Side-chain replacements in a minibinder against a Thioclava invasion protein

A tryptophan on a loop was the most distinctive residue of our site, a patch of strands and loops on an invasion protein from Thioclava. It shared that surface with leucines, a valine and prolines, and with polar and charged groups, among them threonines, a lysine and arginines. The binder was a 65-residue miniprotein that faced the site with two helices and the loop between them. Nothing here was measured: every structure and every outcome was a computed prediction.

The target sequence: MPILRSRITAPSAFPGYRPFILRFTLFLVLSLSASAAPAEAAPQSWTFRDWKVSCPQAAEPCIAATTTLAADRTWLATLRMQPEHDGGARLQVLLPQQIHLGSGAFAKLSGRSEQRLRLIRCVPGACEARIDLPRTELAAWKAARAAQLTYRPAPNAPPIHFDVSLMGLTNALAQASDEETQK

The starting binder: MEEYRRLFREFLEFMERLGWEPAPKDEEGRVRRKQQQQVVFFLAIANGVPEEAARRLVREYFERR

This is the structural model for those sequences.
């Protein structure tokens, strides 16, 4: 009964205005929270033994990666794998800038043939190489404990060989694939 | 800038967990530190840090270490 009169008389101090003011306040708070949402959408990462999955932003692909250091902590290589829709993966290999490009760089799984990596470019700090792994080749990588990399660290130096750990690769690629599906 | 600092720190913390660290600040370490700065700069770019931010963050990191 008194509520209907309050609505009819219509000054801004009415009880009807109280719900409107509360909604205004809630909208302002929600708007401020929404404005801060980009800062809350932090990149996600997971670690599986020697492999890390990173998902920097929704528009960027999720990547599984590992880094190999020499005994003296010199950087030897970083491997980055991106799962592909066909069940294979793209492998990017980042190598020291000073390597002998003409000799090439190679990857080998135990009991399998050596694979030549395709050198793409060198910039200050690193060279980039690639290889596409079809489903069957990726399965071999997932089953292996290590891949041996080979390159010449300088033009007049002998080749070096070192192992890159593949421990955690299977779980890392599964996580990267799951995150890509949820995008 | 804050999101780029986080990306940079996450990638470097992973490297540090593997045992990577800056070479000493002395005459014998000078060349290695310069090479390290180039490597970290490139890896930051590869991890999605814009070039301008990467240059600043690499400088700040190596100045503290």
């Amino acid at each position: 009964m008194p509520i209907l009169r309050s609505r009819i008389t219509a000054p801004s101090a009415f009880p009807g205005y109280r719900p409107f003011i509360l909604r205004f306040t809630l909208f302002l708070v929600l708007s401020l929270s929404a404005s801060a949402a980009p800062a809350e959408a932090a990149p996600q990462s997971w670690t599986f033994r020697d492999w890390k999955v990173s998902c920097p932003q929704a528009a960027e692909p999720c990547i599984a990666a590992t880094t190999t250091l020499a005994a003296d902590r010199t950087w030897l290589a970083t491997l980055r794998m991106q799962p592909e829709h066909d069940g294979g993966a793209r492998l990017q290999v980042l190598l020291p800038q000073q390597i002998h490009l003409g000799s090439g760089a190679f990857a080998k799984l135990s009991g399998r043939s050596e694979q030549r990596l395709r050198l793409i470019r060198c910039v200050p700090g690193a060279c980039e190489a690639r290889i596409d792994l079809p489903r069957t080749e990726l399965a071999a990588w997932k089953a292996a404990r290590a891949a041996q990399l080979t390159y010449r660290p300088a033009p007049n130096a002998p080749p070096i060989h070192f192992d890159v750990s593949l421990m955690g690769l299977t779980n890392a690629l599964a996580q990267a694939s799951d995150e890509e599906t949820q995008k | 800038m804050e999101e780029y600092r986080r990306l940079f720190r996450e990638f470097l913390e992973f490297m540090e967990r593997l045992g990577w660290e800056p070479a000493p600040k002395d005459e014998e370490g000078r060349v290695r530190r310069k090479q390290q700065q180039q490597v970290v700069f490139f890896l930051a770019i590869a991890n999605g840090v814009p070039e301008e931010a990467a240059r600043r963050l690499v400088r700040e990191y190596f100045e503290r270490r």

Each mutant was built on the best design so far, which I call the incumbent, and compared with it. Replacements always refer to the binder.

1. The predicted affinity conferred by F42T exceeded that of the starting design. On helix 2, the phenylalanine had rested against the target's L94, V123 and A126. Threonine kept the contacts with V123 and A126 and added a hydrogen bond to the backbone of target P124, while the binder's neighbouring L43 took up the contact with L94. Threonine carries both a methyl and a hydroxyl, which plausibly suited a spot where nonpolar side chains lay beside an accessible loop backbone. This mutant became the incumbent.

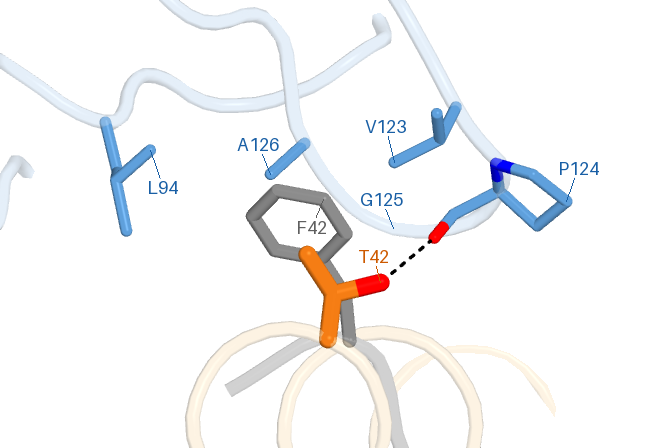
F42T beside target L94, V123, P124 and A126, with the old side chain in gray, the new one in orange and the target's residues in blue. These views use one predicted model apiece and draw its polar contacts as dashes; the description keeps to bonds found in a majority of the models.

2. Mutant M15Q+Q35T, assessed against the target, showed a large loss in predicted affinity. M15, on helix 1, had lain against target T67, whereas Q35, on helix 2, had only grazed target Q98. The mutant could not be placed reliably on the target, so there were no new contacts to inspect. I would suspect the exchange of a greasy methionine for a polar amide, but the two replacements were never separated. Neither was kept.

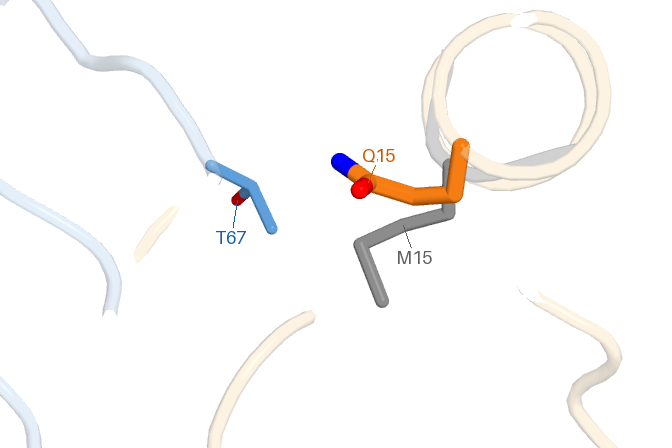
M15Q, shown with target T67.

3. The L43R mutant's engagement with the target was predicted to fade sharply. This helix 2 leucine had nestled against the target's W75 and L94, and with arginine there, no trustworthy binding arrangement emerged. The likely difficulty was fitting a longer, charged side chain against a hydrophobic patch, where it would have to shed water with little in return. Leucine stayed.

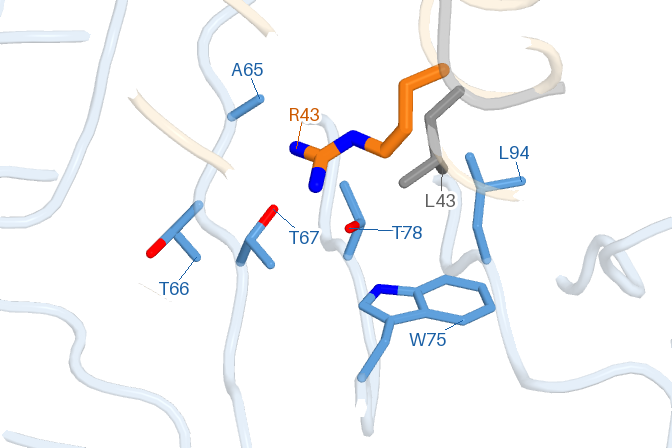
L43R laid onto the earlier design's pose, among target residues including T67, W75, T78 and L94.

4. With I45T, the computed affinity rose above the incumbent's. Neither isoleucine nor threonine at this helix 2 position made any lasting contact with the target. The visible change came two residues along, where the binder's N47 gained a hydrogen bond to target S54. A small shift in how the helix sat might have been responsible, but the contacts at position 45 itself offered no explanation. I45T joined F42T in the incumbent.

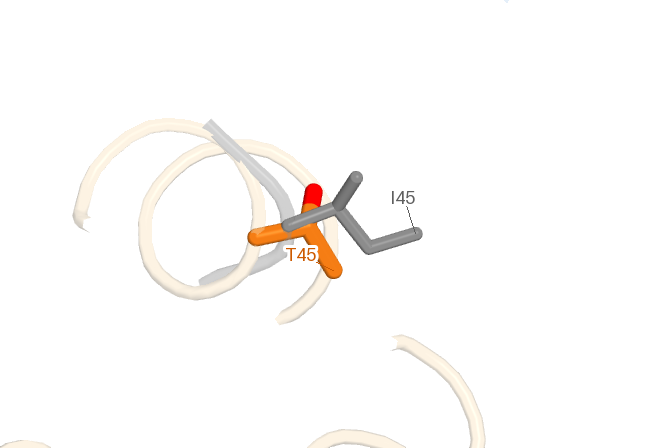
I45T, with no target residue near enough to be drawn.

5. Mutant R6E, set against the target, gave essentially no change in predicted affinity. The arginine, on helix 1, had just brushed the target's A42 and P43, and the glutamate found no regular partner. Elsewhere, the backbone of binder E10 lost its hydrogen bond to target K52, and binder T42 lost its contact with target A126. Apparently the interface could absorb both those losses and a charge reversal at its rim. The incumbent kept R6.

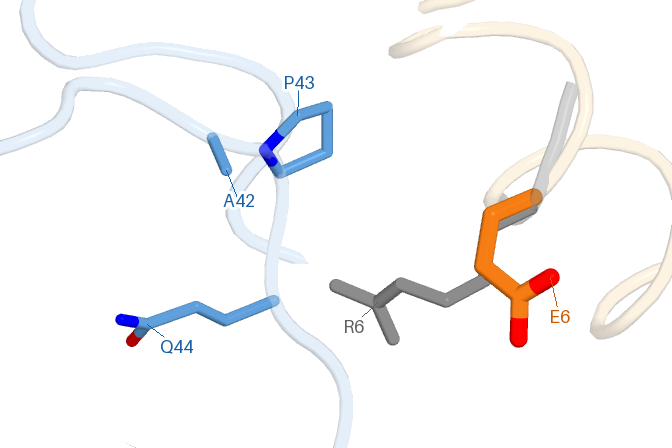
R6E near target A42, P43 and Q44.

6. The E3A+E21R mutant's hold on the target was predicted to tighten. Near the start of helix 1, alanine leaned on target P43 as the glutamate had. In the binder's loop, E21 had lacked a stable contact, and the new arginine came close to target R73. Two positive charges should repel, and binder L7 also lost a contact with target P56, so the contacts did not account for the gain. Both replacements were carried forward, with the credit undivided.

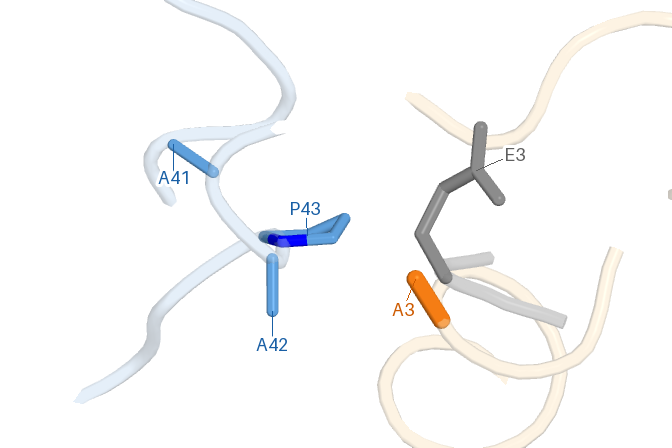
E3A alongside target A41, A42 and P43.

7. The modelled affinity of F11E+G19A trailed far behind the incumbent's. F11, on helix 1, had made only glancing contact with target K52, and the backbone of G19, in the loop, had hydrogen-bonded to target R73. No dependable model of the complex was obtained. The phenylalanine may have supported the binder's own fold, or the glycine may have allowed a turn that alanine resists, and this pair could not tell us which, if either, mattered. Both replacements were dropped.

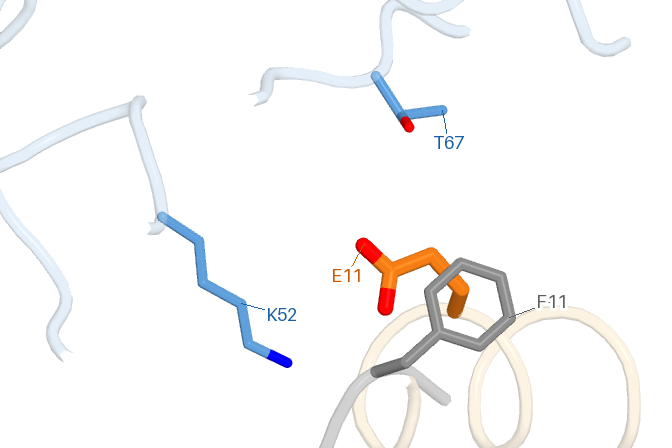
F11E with target K52 and T67.

8. For mutant L7S+N47Y, the prediction was a steep loss of affinity. L7, on helix 1, had sat against target P43, and N47, on helix 2, had hydrogen-bonded to target S54. The mutant's position on the target was left uncertain. Serine offers much less nonpolar surface than leucine, and tyrosine is far bulkier than asparagine, so either could have done the damage. The incumbent stood.

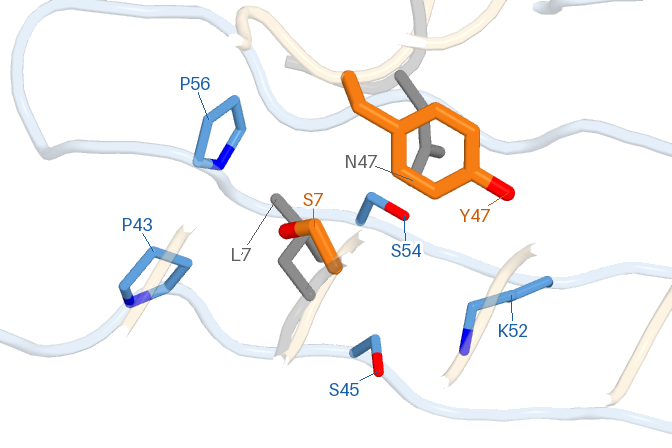
L7S+N47Y superimposed on the earlier design's pose, with target P43, S45, K52, S54 and P56.

9. The F14H mutant's engagement with the target was expected to remain about steady. The helix 1 phenylalanine had lain along target K52, which histidine scarcely reached. Since a smaller, more polar ring did about as well, close packing here probably contributed little, although only ring-bearing side chains were compared. F14 was retained.

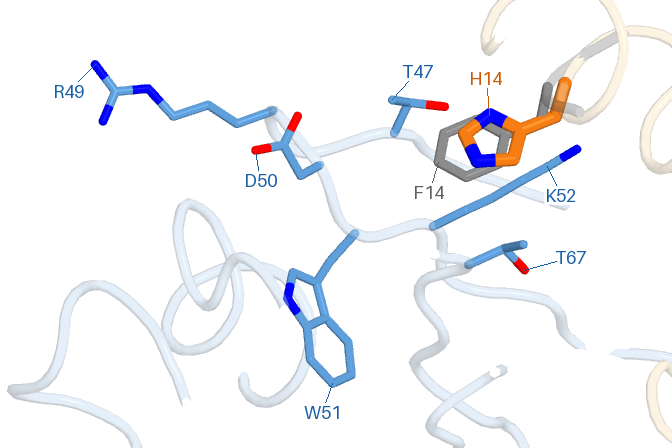
F14H amid target residues including T47, D50, K52 and T67.

10. The predicted affinity conferred by T42F fell below the incumbent's. Restoring the original phenylalanine on helix 2 brought back its contacts with the target's L94 and V123 and preserved the one with A126, but gave up the hydrogen bond to the backbone of target P124. We had now seen this exchange in both directions, in different backgrounds, with the same preference. That suggested a small side chain with a well-placed hydroxyl was worth more here than extra hydrophobic bulk. Threonine remained.

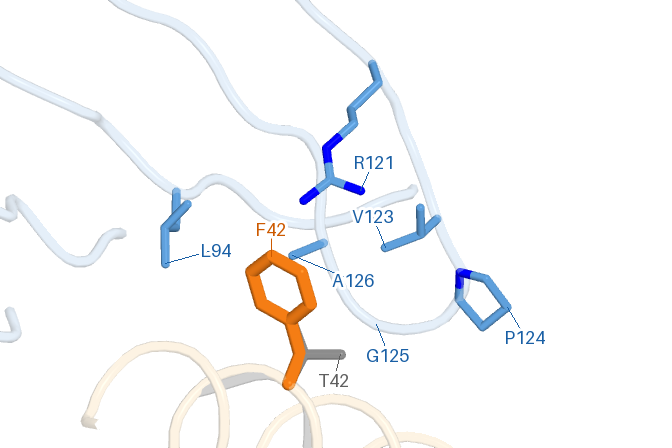
T42F facing target L94, V123, P124 and A126.

11. Mutant V39K, evaluated against the target, suffered a large loss in computed affinity. This helix 2 valine had fitted against the target's W75 and G125, and the lysine mutant settled into no convincing orientation. Because glycine has no side chain, a partner can approach its backbone closely, and such a snug, largely nonpolar spot would probably accommodate a long, charged lysine poorly. The replacement was discarded.

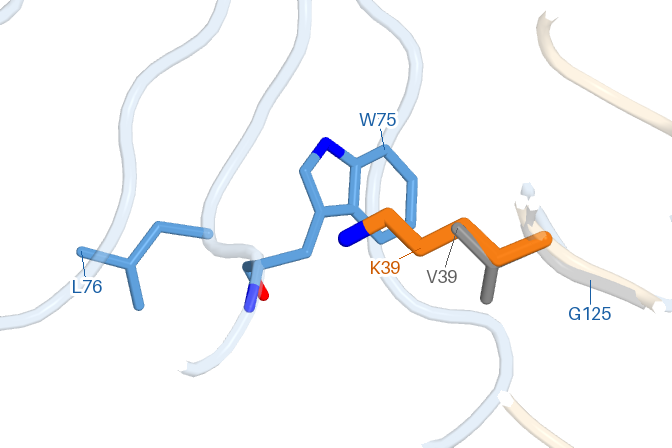
V39K overlaid on the earlier design's pose, next to target W75, L76 and G125.

12. The L7V mutant's engagement with the target was predicted to intensify. Leucine had contacted target P43, whereas the shorter, branched valine lay against target P56. The binder's A3 and Y4 also lost their packing against P43, and Y4 drew back from target Q57. Perhaps the start of helix 1 sat more comfortably this way, since the gain came even as contacts were shed. L7V entered the incumbent.

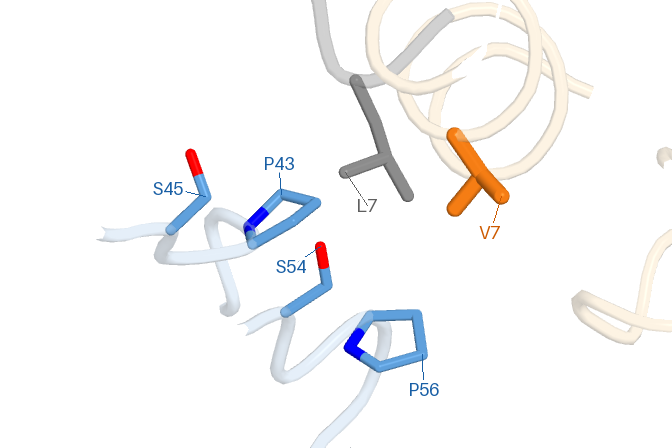
L7V with target P43, S45, S54 and P56.

13. The affinity computed for L43H trailed that of the incumbent. Histidine preserved the leucine's contacts with the target's W75 and L94, and it also touched and hydrogen-bonded to target T78. The new bond presumably failed to repay the cost of burying a polar ring. Taken with the heavier predicted loss for arginine, this pointed to a preference for a nonpolar side chain at this place on helix 2. Leucine was again kept.

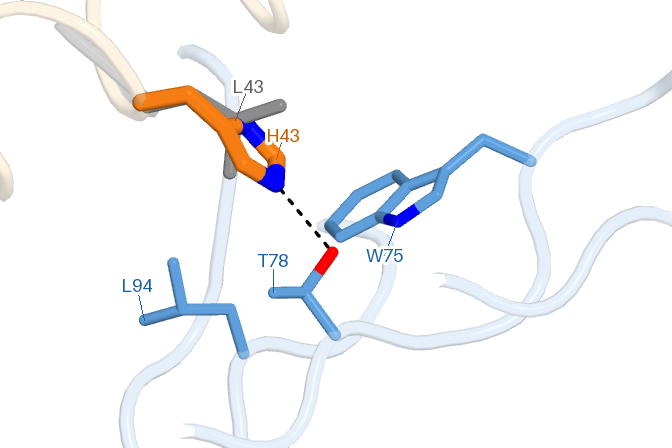
L43H against target W75, T78 and L94.

14. Mutant V39F returned a large drop in predicted affinity. Phenylalanine still met target W75 but lost the valine's contact with target G125. Changes extended to helix 1, where V7 gained a contact with target P43, E10 gained a hydrogen bond to target S45, and L18 came away from target L69. I would infer that the ring was too large and shifted the whole binder. Lysine and phenylalanine differ greatly in chemistry, yet both outsize valine, which stayed in place.

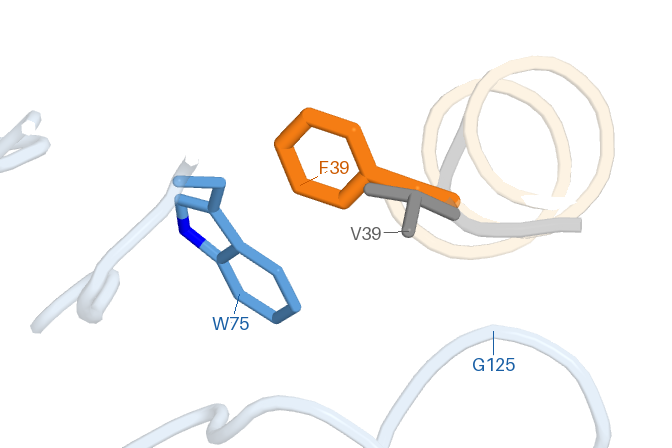
V39F beside target W75 and G125.

15. The Y4Q+R6M mutant's hold on the target was predicted to weaken greatly. On helix 1, Y4 had only skimmed target Q57, and R6 target A42, and neither new side chain made a persistent contact. Binder V7 picked up target P43, while binder R21 came near the like charge of target R73. These modest changes did not explain so large an effect. The earlier tolerance of R6E cast some suspicion on Y4Q, but methionine is not glutamate, and neither replacement was tested alone. Both were rejected.

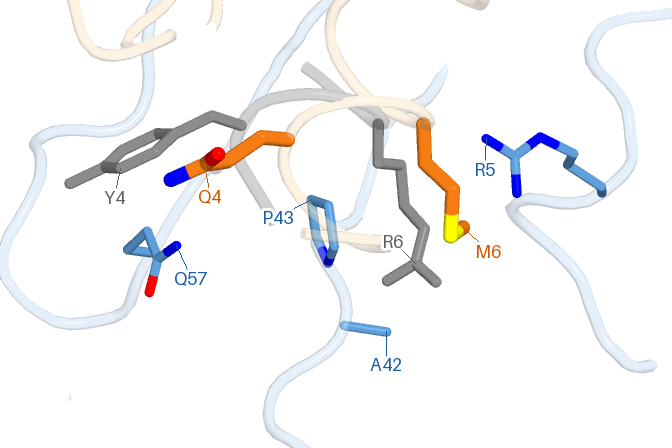
Y4Q+R6M with target R5, A42, P43 and Q57.

The best design overall was therefore the incumbent established by mutant 12, carrying E3A+L7V+E21R+F42T+I45T. Its predicted binding was far better than that of the start, and its interface was modelled with confidence.

Its sequence: MEAYRRVFREFLEFMERLGWRPAPKDEEGRVRRKQQQQVVFTLATANGVPEEAARRLVREYFERR

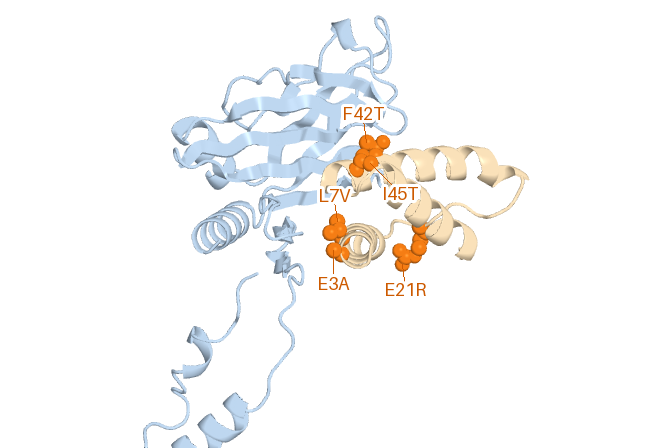
The whole final complex, with the target in pale blue, the binder in pale orange and the side chains that differ from the start as orange spheres.

So what did this target want from a binder? On helix 2, the predictions favored a compact valine at 39 against target W75 and G125, and a nonpolar leucine at 43 against target W75 and L94. At 42 they preferred threonine to phenylalanine, beside target V123 and A126. Its hydrogen bond to the target's P124 backbone appeared in earlier models, though not among the final contacts. Binder Q38 against target P124, and a hydrogen bond from the backbone of binder A46 to target R80, completed that face, but neither position was varied.

On helix 1 and the loop, the predictions favored valine at 7 against target P56, and accepted either phenylalanine or histidine at 14 near target K52. The binder's L18 and W20, also never varied, covered target L69. Threonine at 45 helped without steadily touching the target, and alanine at 3 with arginine at 21 helped as a pair. The changes to avoid, on these predictions, were larger side chains at 39, charged or polar ones at 43, and the pairs M15Q+Q35T, F11E+G19A, L7S+N47Y and Y4Q+R6M, each of which took away a hydrophobic or aromatic side chain from helix 1 along with a second change.